Substitutions in an antibody against a bacterial SnoaL-like protein

The antibody Fv described here covers a patch of a bacterial SnoaL-like domain-containing protein where helices and short loops meet a stretch of strand. The surface mixes nonpolar side chains, charged groups and exposed backbone.

Target sequence: MSVETVAKRLVALCREGKYEEAQKELYSKDAESIEPDGLPPGALGNVKGLDAIFEKGKKFQESIEQVHGGEISDPIVAGNWFSCIMTLDVTMKQYGRVNMSEVCVYHVNKDGKIDKEQFFYDVG

Starting antibody: VH: QVQLQESGPGLVKPSQTLSLTCSFSGFSDWNAFTAIGWIRQPSGKGLEWLAHIGKNDVKDYNPSLKSRLTISKDTSKNQVSLKITSVTAADTAVYFCAHGNLIGRAIRYWGQGTLVTVSS VL: DIQMTQSTSSLSASVGDRVTITCRASQSINNKLNWYQQKPGKAVKLLIYYASKLQSGVPSRFSGSGSGTDYTLTISSLQQEDFATYFCQQGYDNPFTFGQGTKLEIK

Backbone model:
Amino acid sequence: MSVETVAKRLVALCREGKYEEAQKELYSKDAESIEPDGLPPGALGNVKGLDAIFEKGKKFQESIEQVHGGEISDPIVAGNWFSCIMTLDVTMKQYGRVNMSEVCVYHVNKDGKIDKEQFFYDVG
Amino acid sequence: QVQLQESGPGLVKPSQTLSLTCSFSGFSDWNAFTAIGWIRQPSGKGLEWLAHIGKNDVKDYNPSLKSRLTISKDTSKNQVSLKITSVTAADTAVYFCAHGNLIGRAIRYWGQGTLVTVSS
Amino acid sequence: DIQMTQSTSSLSASVGDRVTITCRASQSINNKLNWYQQKPGKAVKLLIYYASKLQSGVPSRFSGSGSGTDYTLTISSLQQEDFATYFCQQGYDNPFTFGQGTKLEIK
């Protein structure tokens, strides 16, 4: 699959709420997931490997009390990389209602699989 | 693949409570970004969104009907239920179970619908 | 409540025609606009989401466009199986309201 096809497929699945399906379909087994520095204690951090990424996503979903809405931008592609903007209006069990906004950056390897995801958002 | 099947009484008398059940299958885990809910269509008329419920027991109701609606789920049985109290002839409609996401609110999977008639 | 208006309740066309169905929201809905097809005796089908994104398995002759308050569904070359009622729906704010529908009749 081309990087552009992977990017469009990822965004489509995420817009459908199919985050786990996207990971199973599009990610390499050795993919890395990187969060910003300076996260508070107990926050979800960096992980390596698809099983660990799946568990991070599950823990994130368990921390949510309610999803009020959100938006996922069309992807922007450059070489073997693509990015999108994800916004989420959500009530977190621990932190109350927050509006999350992040730049999501992805790398696609030579096999057409995502091997790195990195998220950029303001901490604190 | 997601499948949805409505079950309902067919006929209900005015002032009674209408109870509907949706049995669903085709996803391994209920996630925080999806919801199952109810949409109705009176004969020859448009579609009206009623309510939905998410994984964390989060409920949204159509404000115009909220006082008469109760949505609930039983995740062990893969069922979502809707109750409508104090029904009138205006509640006669085809009732659809629906599955969608809380991002953008697109409804990707619909049941075939079940007709409920409110008649004396 | 955000009112969704489909100004045309019924539309007749021939196989092969280009058909356009319009939908207007009473306020901006930030492209959170979905299109559905309903046929008698069949489950309702999502065609277009996010104003312009084609749902998986939907023929490419269907397309969506628009922004703000004004949205359109286009069928580029009408087929006999496209006889149906078409609804728009906004996903911006509760209650998630539908247009009244446009019935497409094939001559």

All structures and binding outcomes here are computed estimates, and none has been measured. HC and LC mark the antibody's heavy and light chains, each numbered sequentially rather than by an antibody scheme. Every trial is compared with the reference, the best design so far.

Trial 1 makes HC A32→V in CDR-H1, where alanine rests against target Q61 and hydrogen-bonds to it through its own backbone. How does this substitution alter the interaction?

Result: The predicted interaction is greatly enhanced, and this variant becomes the reference. Valine gives up the hydrogen bond but touches target Q61, I64 and V67, while HC N56 gains a bond to the backbone of target E65. The branched side chain probably fills a nonpolar space that alanine leaves open.

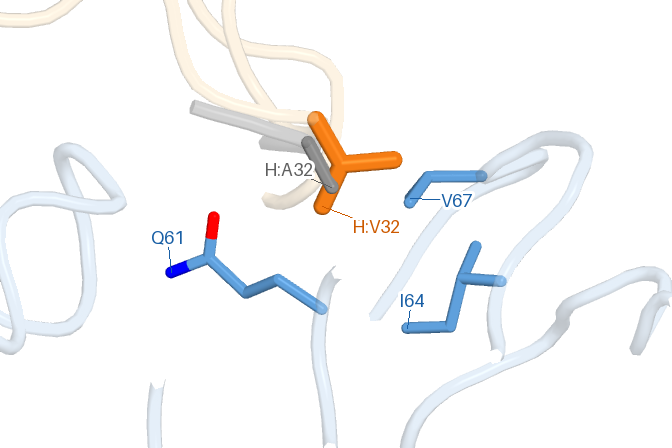
HC A32→V beside target Q61, I64 and V67, with the old side chain gray, the new one orange and target residues blue. In every panel, a dashed line is a polar contact in that particular model; the discussion ignores those that don't recur across predictions.

Trial 2 makes HC F33→W next door, where phenylalanine sits among target G17, Y19, Q61, V67 and L88. Does this variant bind less or more avidly than the reference?

Result: Less avidly, by prediction. Tryptophan adds target F60 and I64 to those contacts, but HC N31 loses its hydrogen bond to target G17 and HC I103 leaves target Y19. The larger ring seems to displace its neighbors.

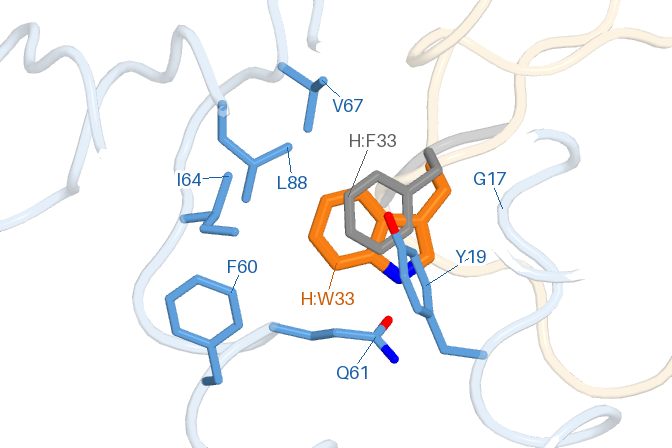
HC F33→W among target G17, Y19, F60, Q61, I64, V67 and L88.

Trial 3 makes HC V32→Q, replacing the valine that lies against target Q61, I64 and V67. True or false: would this boost affinity?

Result: False; predicted affinity falls sharply. The variant cannot be placed reliably, so its contacts are unknown. A longer, polar side chain plausibly suits this largely nonpolar spot poorly.

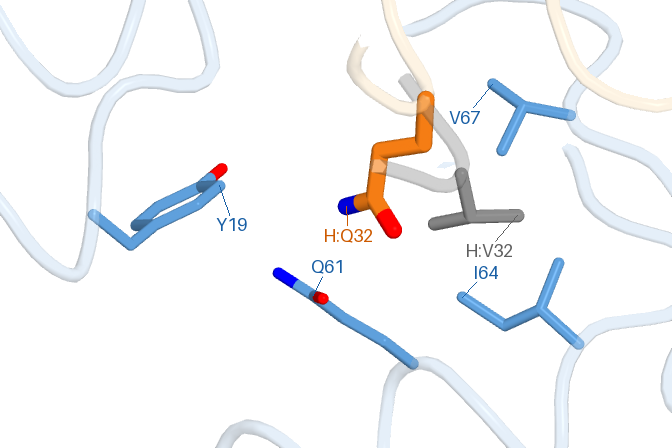
HC V32→Q with target Y19, Q61, I64 and V67.

Trial 4 makes HC R105→Y in CDR-H3, where arginine hydrogen-bonds to the backbone of target H68. Does this improve binding?

Result: No, it is a large predicted regression. Tyrosine finds no lasting contact, and HC F33 and I103 lose their packing against target G17 and Y19, respectively. A rigid ring probably cannot reproduce the bond made by arginine's long, flexible side chain.

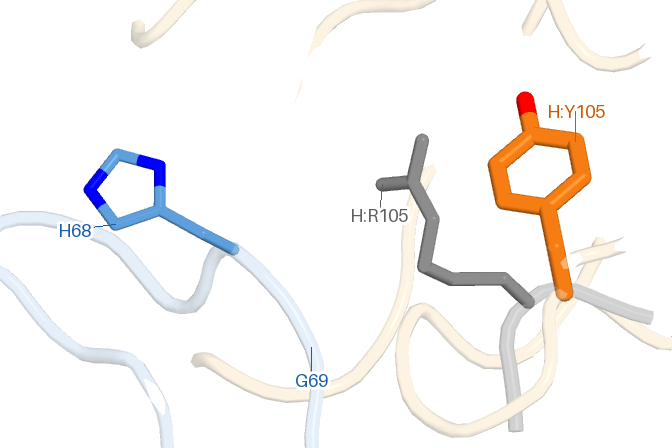
HC R105→Y near target H68 and G69.

Trial 5 makes HC N31→Y in CDR-H1, where asparagine hydrogen-bonds to the backbone of target G17. What happens to the interaction?

Result: The modelled interaction is greatly diminished. No dependable bound arrangement emerges, so it is only an inference that a small amide fits against this target loop where a bulky ring cannot.

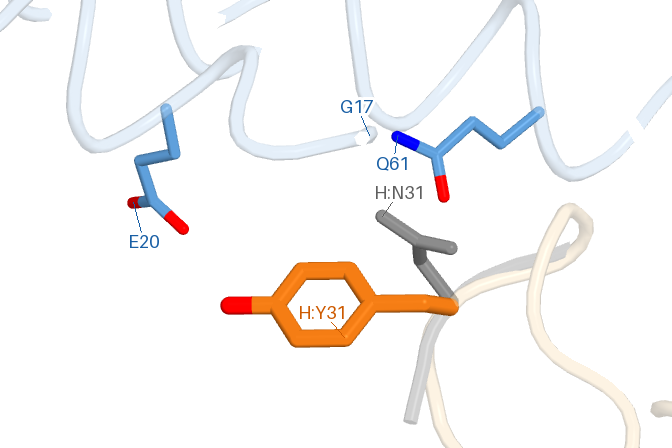
HC N31→Y with target G17, E20 and Q61.

Trial 6 makes LC Y50→S in CDR-L2, where tyrosine leans on target E71. Is binding more or less avid?

Result: It is predicted to be about equally avid, and the reference stands. Serine makes no consistent contact, which suggests that the ring's packing contributes little.

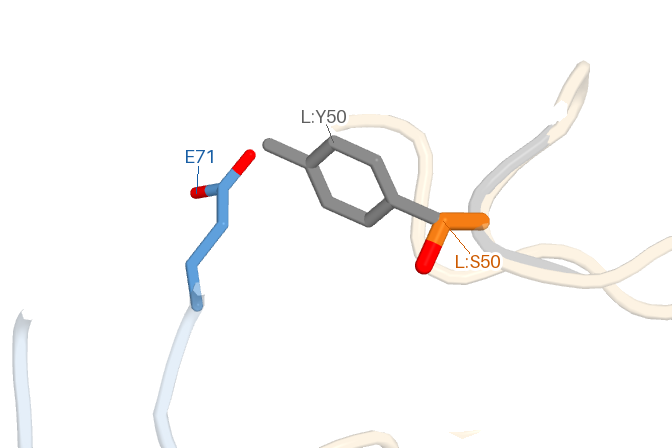
LC Y50→S beside target E71.

Trial 7 makes HC D29→L in CDR-H1, at an aspartate with no stable target contact in the reference. Is it true that affinity rises?

Result: False; computed affinity goes down. Leucine also stays clear of the target. Elsewhere, packing against target G17 and Y19 is reduced, while contacts with target E71 and K18 appear. The effect may be indirect, through the shape of the loop.

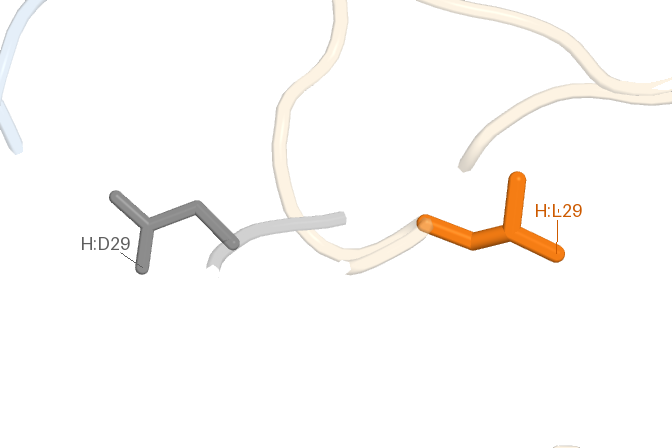
HC D29→L, with the old binder laid onto the new pose and no target residue near enough to draw.

Trial 8 makes HC G104→I in CDR-H3, where glycine only grazes target R15. Is this variant an improvement?

Result: Yes, a predicted improvement, and it becomes the reference. Isoleucine likewise just brushes target R15, but HC R105 now packs against target G69 and HC S28 hydrogen-bonds to target E21. Replacing a flexible glycine may steady the loop in a useful shape.

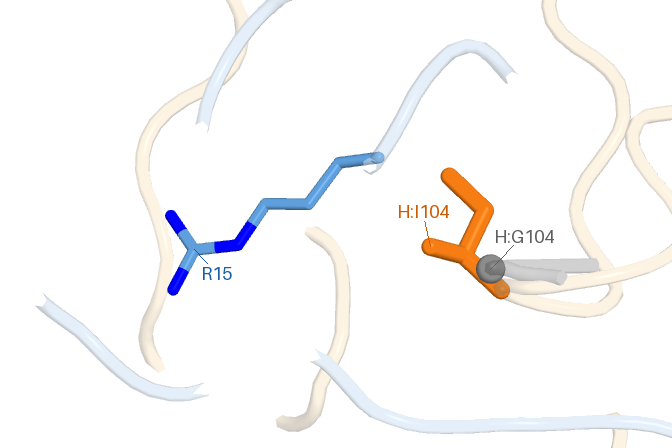
HC G104→I near target R15.

Trial 9 makes HC D60→E in CDR-H2, where aspartate scarcely reaches target Q66. How does the interaction change?

Result: The predicted interaction is essentially unaltered, so aspartate stays. The longer glutamate hydrogen-bonds to target Q66, but that bond may do little more than replace bonds to water.

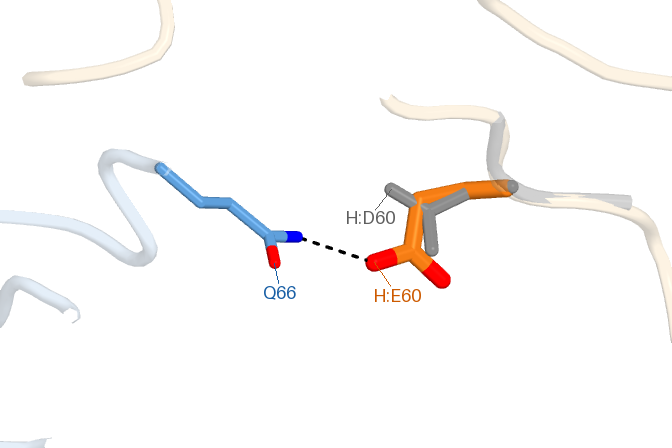
HC D60→E beside target Q66.

Trial 10 makes LC Y50→N, at a tyrosine that now bonds to the backbone of target G70 as well as touching target E71. Does the variant bind less or more avidly?

Result: About equally avidly in the prediction, and tyrosine is kept. Asparagine holds neither contact, LC K32 loses its salt bridge to target E71, and LC K53 settles against target R15. As with serine, the ring appears dispensable.

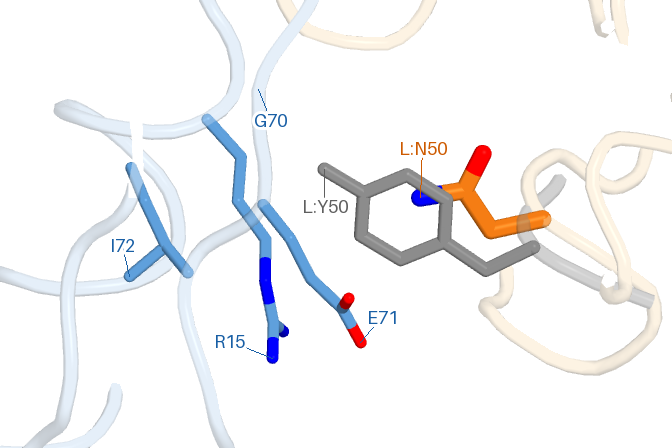
LC Y50→N with target R15, G70, E71 and I72.

Trial 11 makes HC V32→A, restoring the starting residue where valine contacts target Q61, I64 and V67. True or false: does affinity increase?

Result: False; expected affinity drops steeply. Alanine regains the backbone hydrogen bond to target Q61 and touches target Q61 and I64, but misses target V67. Filling this space apparently matters more than making that bond.

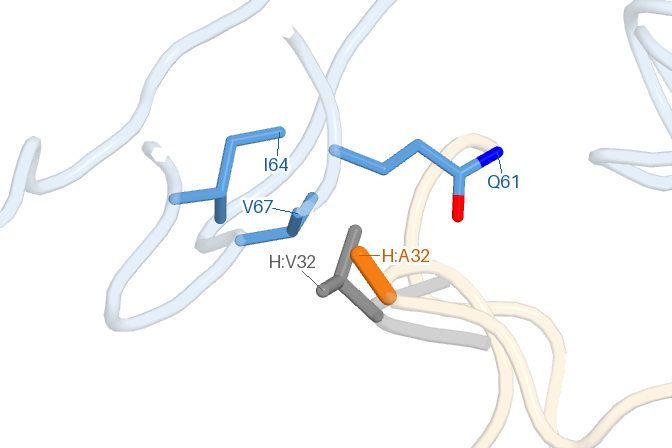
HC V32→A against target Q61, I64 and V67.

Trial 12 makes HC G100→V/I107→F/R108→D in CDR-H3. The glycine and isoleucine have no regular target contact, while the arginine packs against target E16, forms a salt bridge with it and lies near the positive target K18. Does the combination improve binding?

Result: Yes, predicted binding improves, and all three substitutions enter the reference. None of the new residues holds a target contact. HC S28 loses its bond to target E21, and HC D29 no longer sits near the like-charged target E20. Reduced charge repulsion or a better-supported loop could contribute, but the contacts give no clear explanation, and no single substitution can be credited.

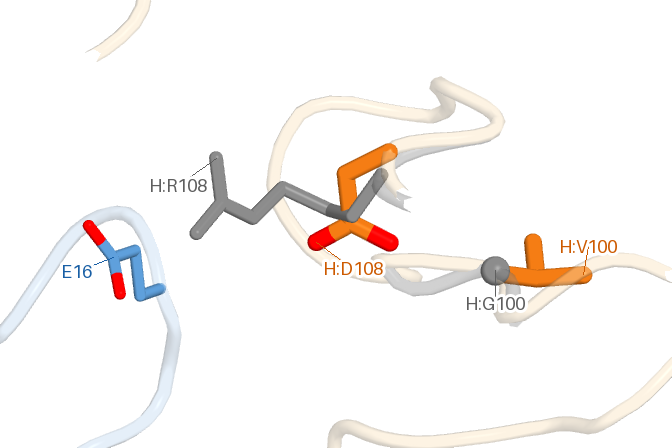
HC R108→D and HC G100→V, shown with target E16.

Trial 13 makes HC L102→W/HC I103→L/LC K53→R. In CDR-H3, the leucine touches target V67, and the isoleucine packs against target Y19 and G70, pairing backbone to backbone with the latter. The CDR-L2 lysine forms a salt bridge with target D74 near target R15. How is the interaction affected?

Result: The computed interaction is greatly diminished. HC W102 still touches target V67, and LC R53 keeps the salt bridge while packing against target R15. HC L103 retains target Y19 but loses target G70, and contacts with target Q66 and G69 disappear elsewhere. A loosened hold on the strand is a plausible cause, though the substitutions' effects cannot be separated.

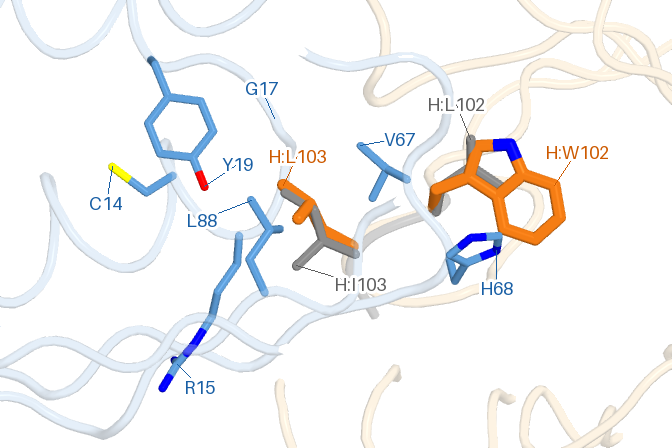
HC L102→W/I103→L among target residues including R15, Y19, V67, H68 and L88.

Trial 14 makes HC V58→T in CDR-H2, where valine lies against target E65 and Q66. Is this variant more or less avid than the reference?

Result: It is modelled as about equally avid, and valine remains. Threonine keeps both contacts, probably because it has nearly the same shape and its hydroxyl is tolerated beside polar residues.

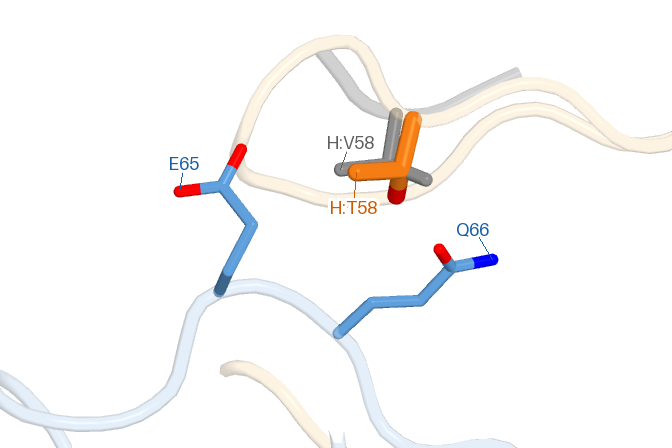
HC V58→T against target E65 and Q66.

Trial 15 makes HC D60→E in the current reference, where aspartate already hydrogen-bonds to target Q66. True or false: would glutamate raise affinity here?

Result: False; predicted affinity stays about level, and the reference is unchanged. Glutamate also bonds to target Q66, so either length seems to serve.

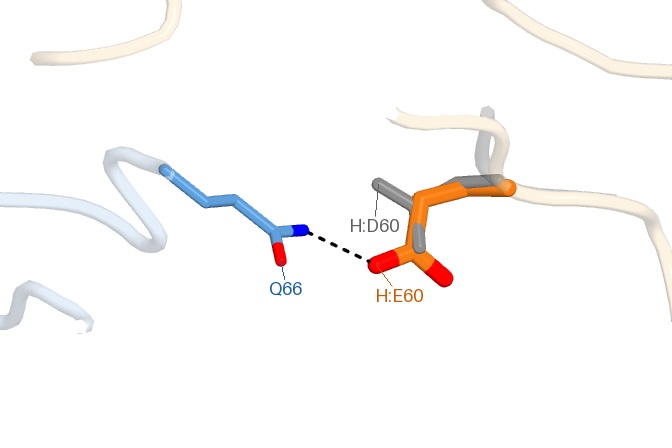
HC D60→E with target Q66.

Trial 16 makes HC L102→M, at the CDR-H3 leucine resting on target V67. Does this represent an improvement?

Result: No; predicted binding is neither clearly better nor worse, and leucine is retained. Methionine keeps the contact, as might be expected of a nonpolar side chain of similar size.

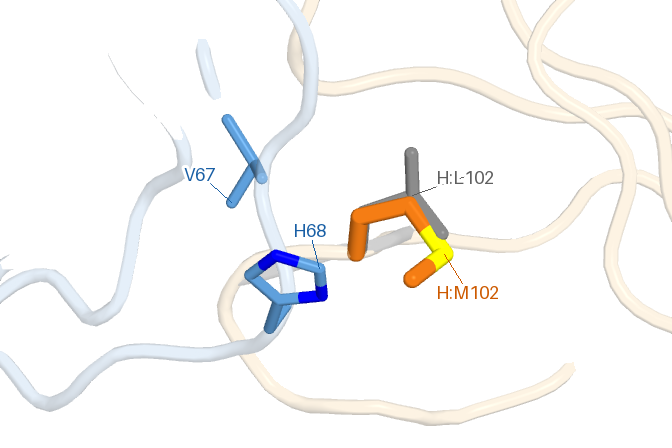
HC L102→M near target V67 and H68.

The best design overall is the variant from trial 12, which carries HC A32→V/G100→V/G104→I/I107→F/R108→D and an unchanged LC. It is predicted to bind far better than the start.

Final antibody: VH: QVQLQESGPGLVKPSQTLSLTCSFSGFSDWNVFTAIGWIRQPSGKGLEWLAHIGKNDVKDYNPSLKSRLTISKDTSKNQVSLKITSVTAADTAVYFCAHVNLIIRAFDYWGQGTLVTVSS VL: DIQMTQSTSSLSASVGDRVTITCRASQSINNKLNWYQQKPGKAVKLLIYYASKLQSGVPSRFSGSGSGTDYTLTISSLQQEDFATYFCQQGYDNPFTFGQGTKLEIK

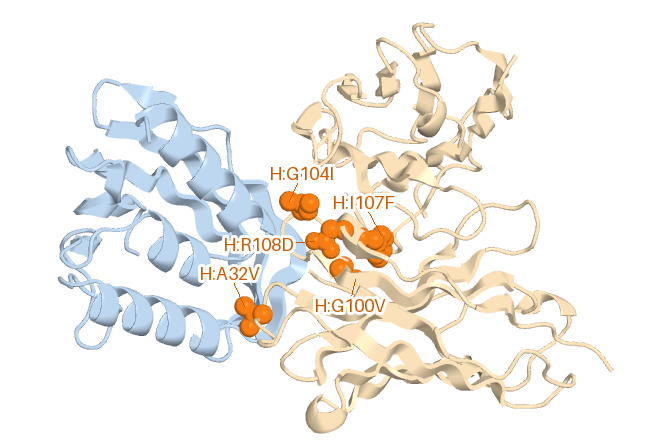
The whole final complex, with the target pale blue, the binder pale orange and side chains that differ from the start as orange spheres.

What does this target want from a binder? The predictions favor closely fitted nonpolar side chains over target Y19, Q61, I64, V67 and L88: valine rather than alanine or glutamine at HC 32, and phenylalanine rather than tryptophan at HC 33. They also favor hydrogen bonds to exposed backbone, from HC N31 to target G17 and from HC R105 to target H68. Tyrosine is strongly disfavored at both of those HC positions. The pairing of HC I103 with target G70 looks worth preserving, though that residue is never varied alone.

Away from the close contacts, the predictions prefer isoleucine to glycine at HC 104, aspartate to leucine at HC 29, and HC V100, F107 and D108 as a set. Similar side chains are tolerated at HC 58, 60 and 102, as are small polar ones at LC 50. Extra contacts alone do not ensure better predicted binding, and added bulk that disturbs the bonds to the target's backbone is best avoided.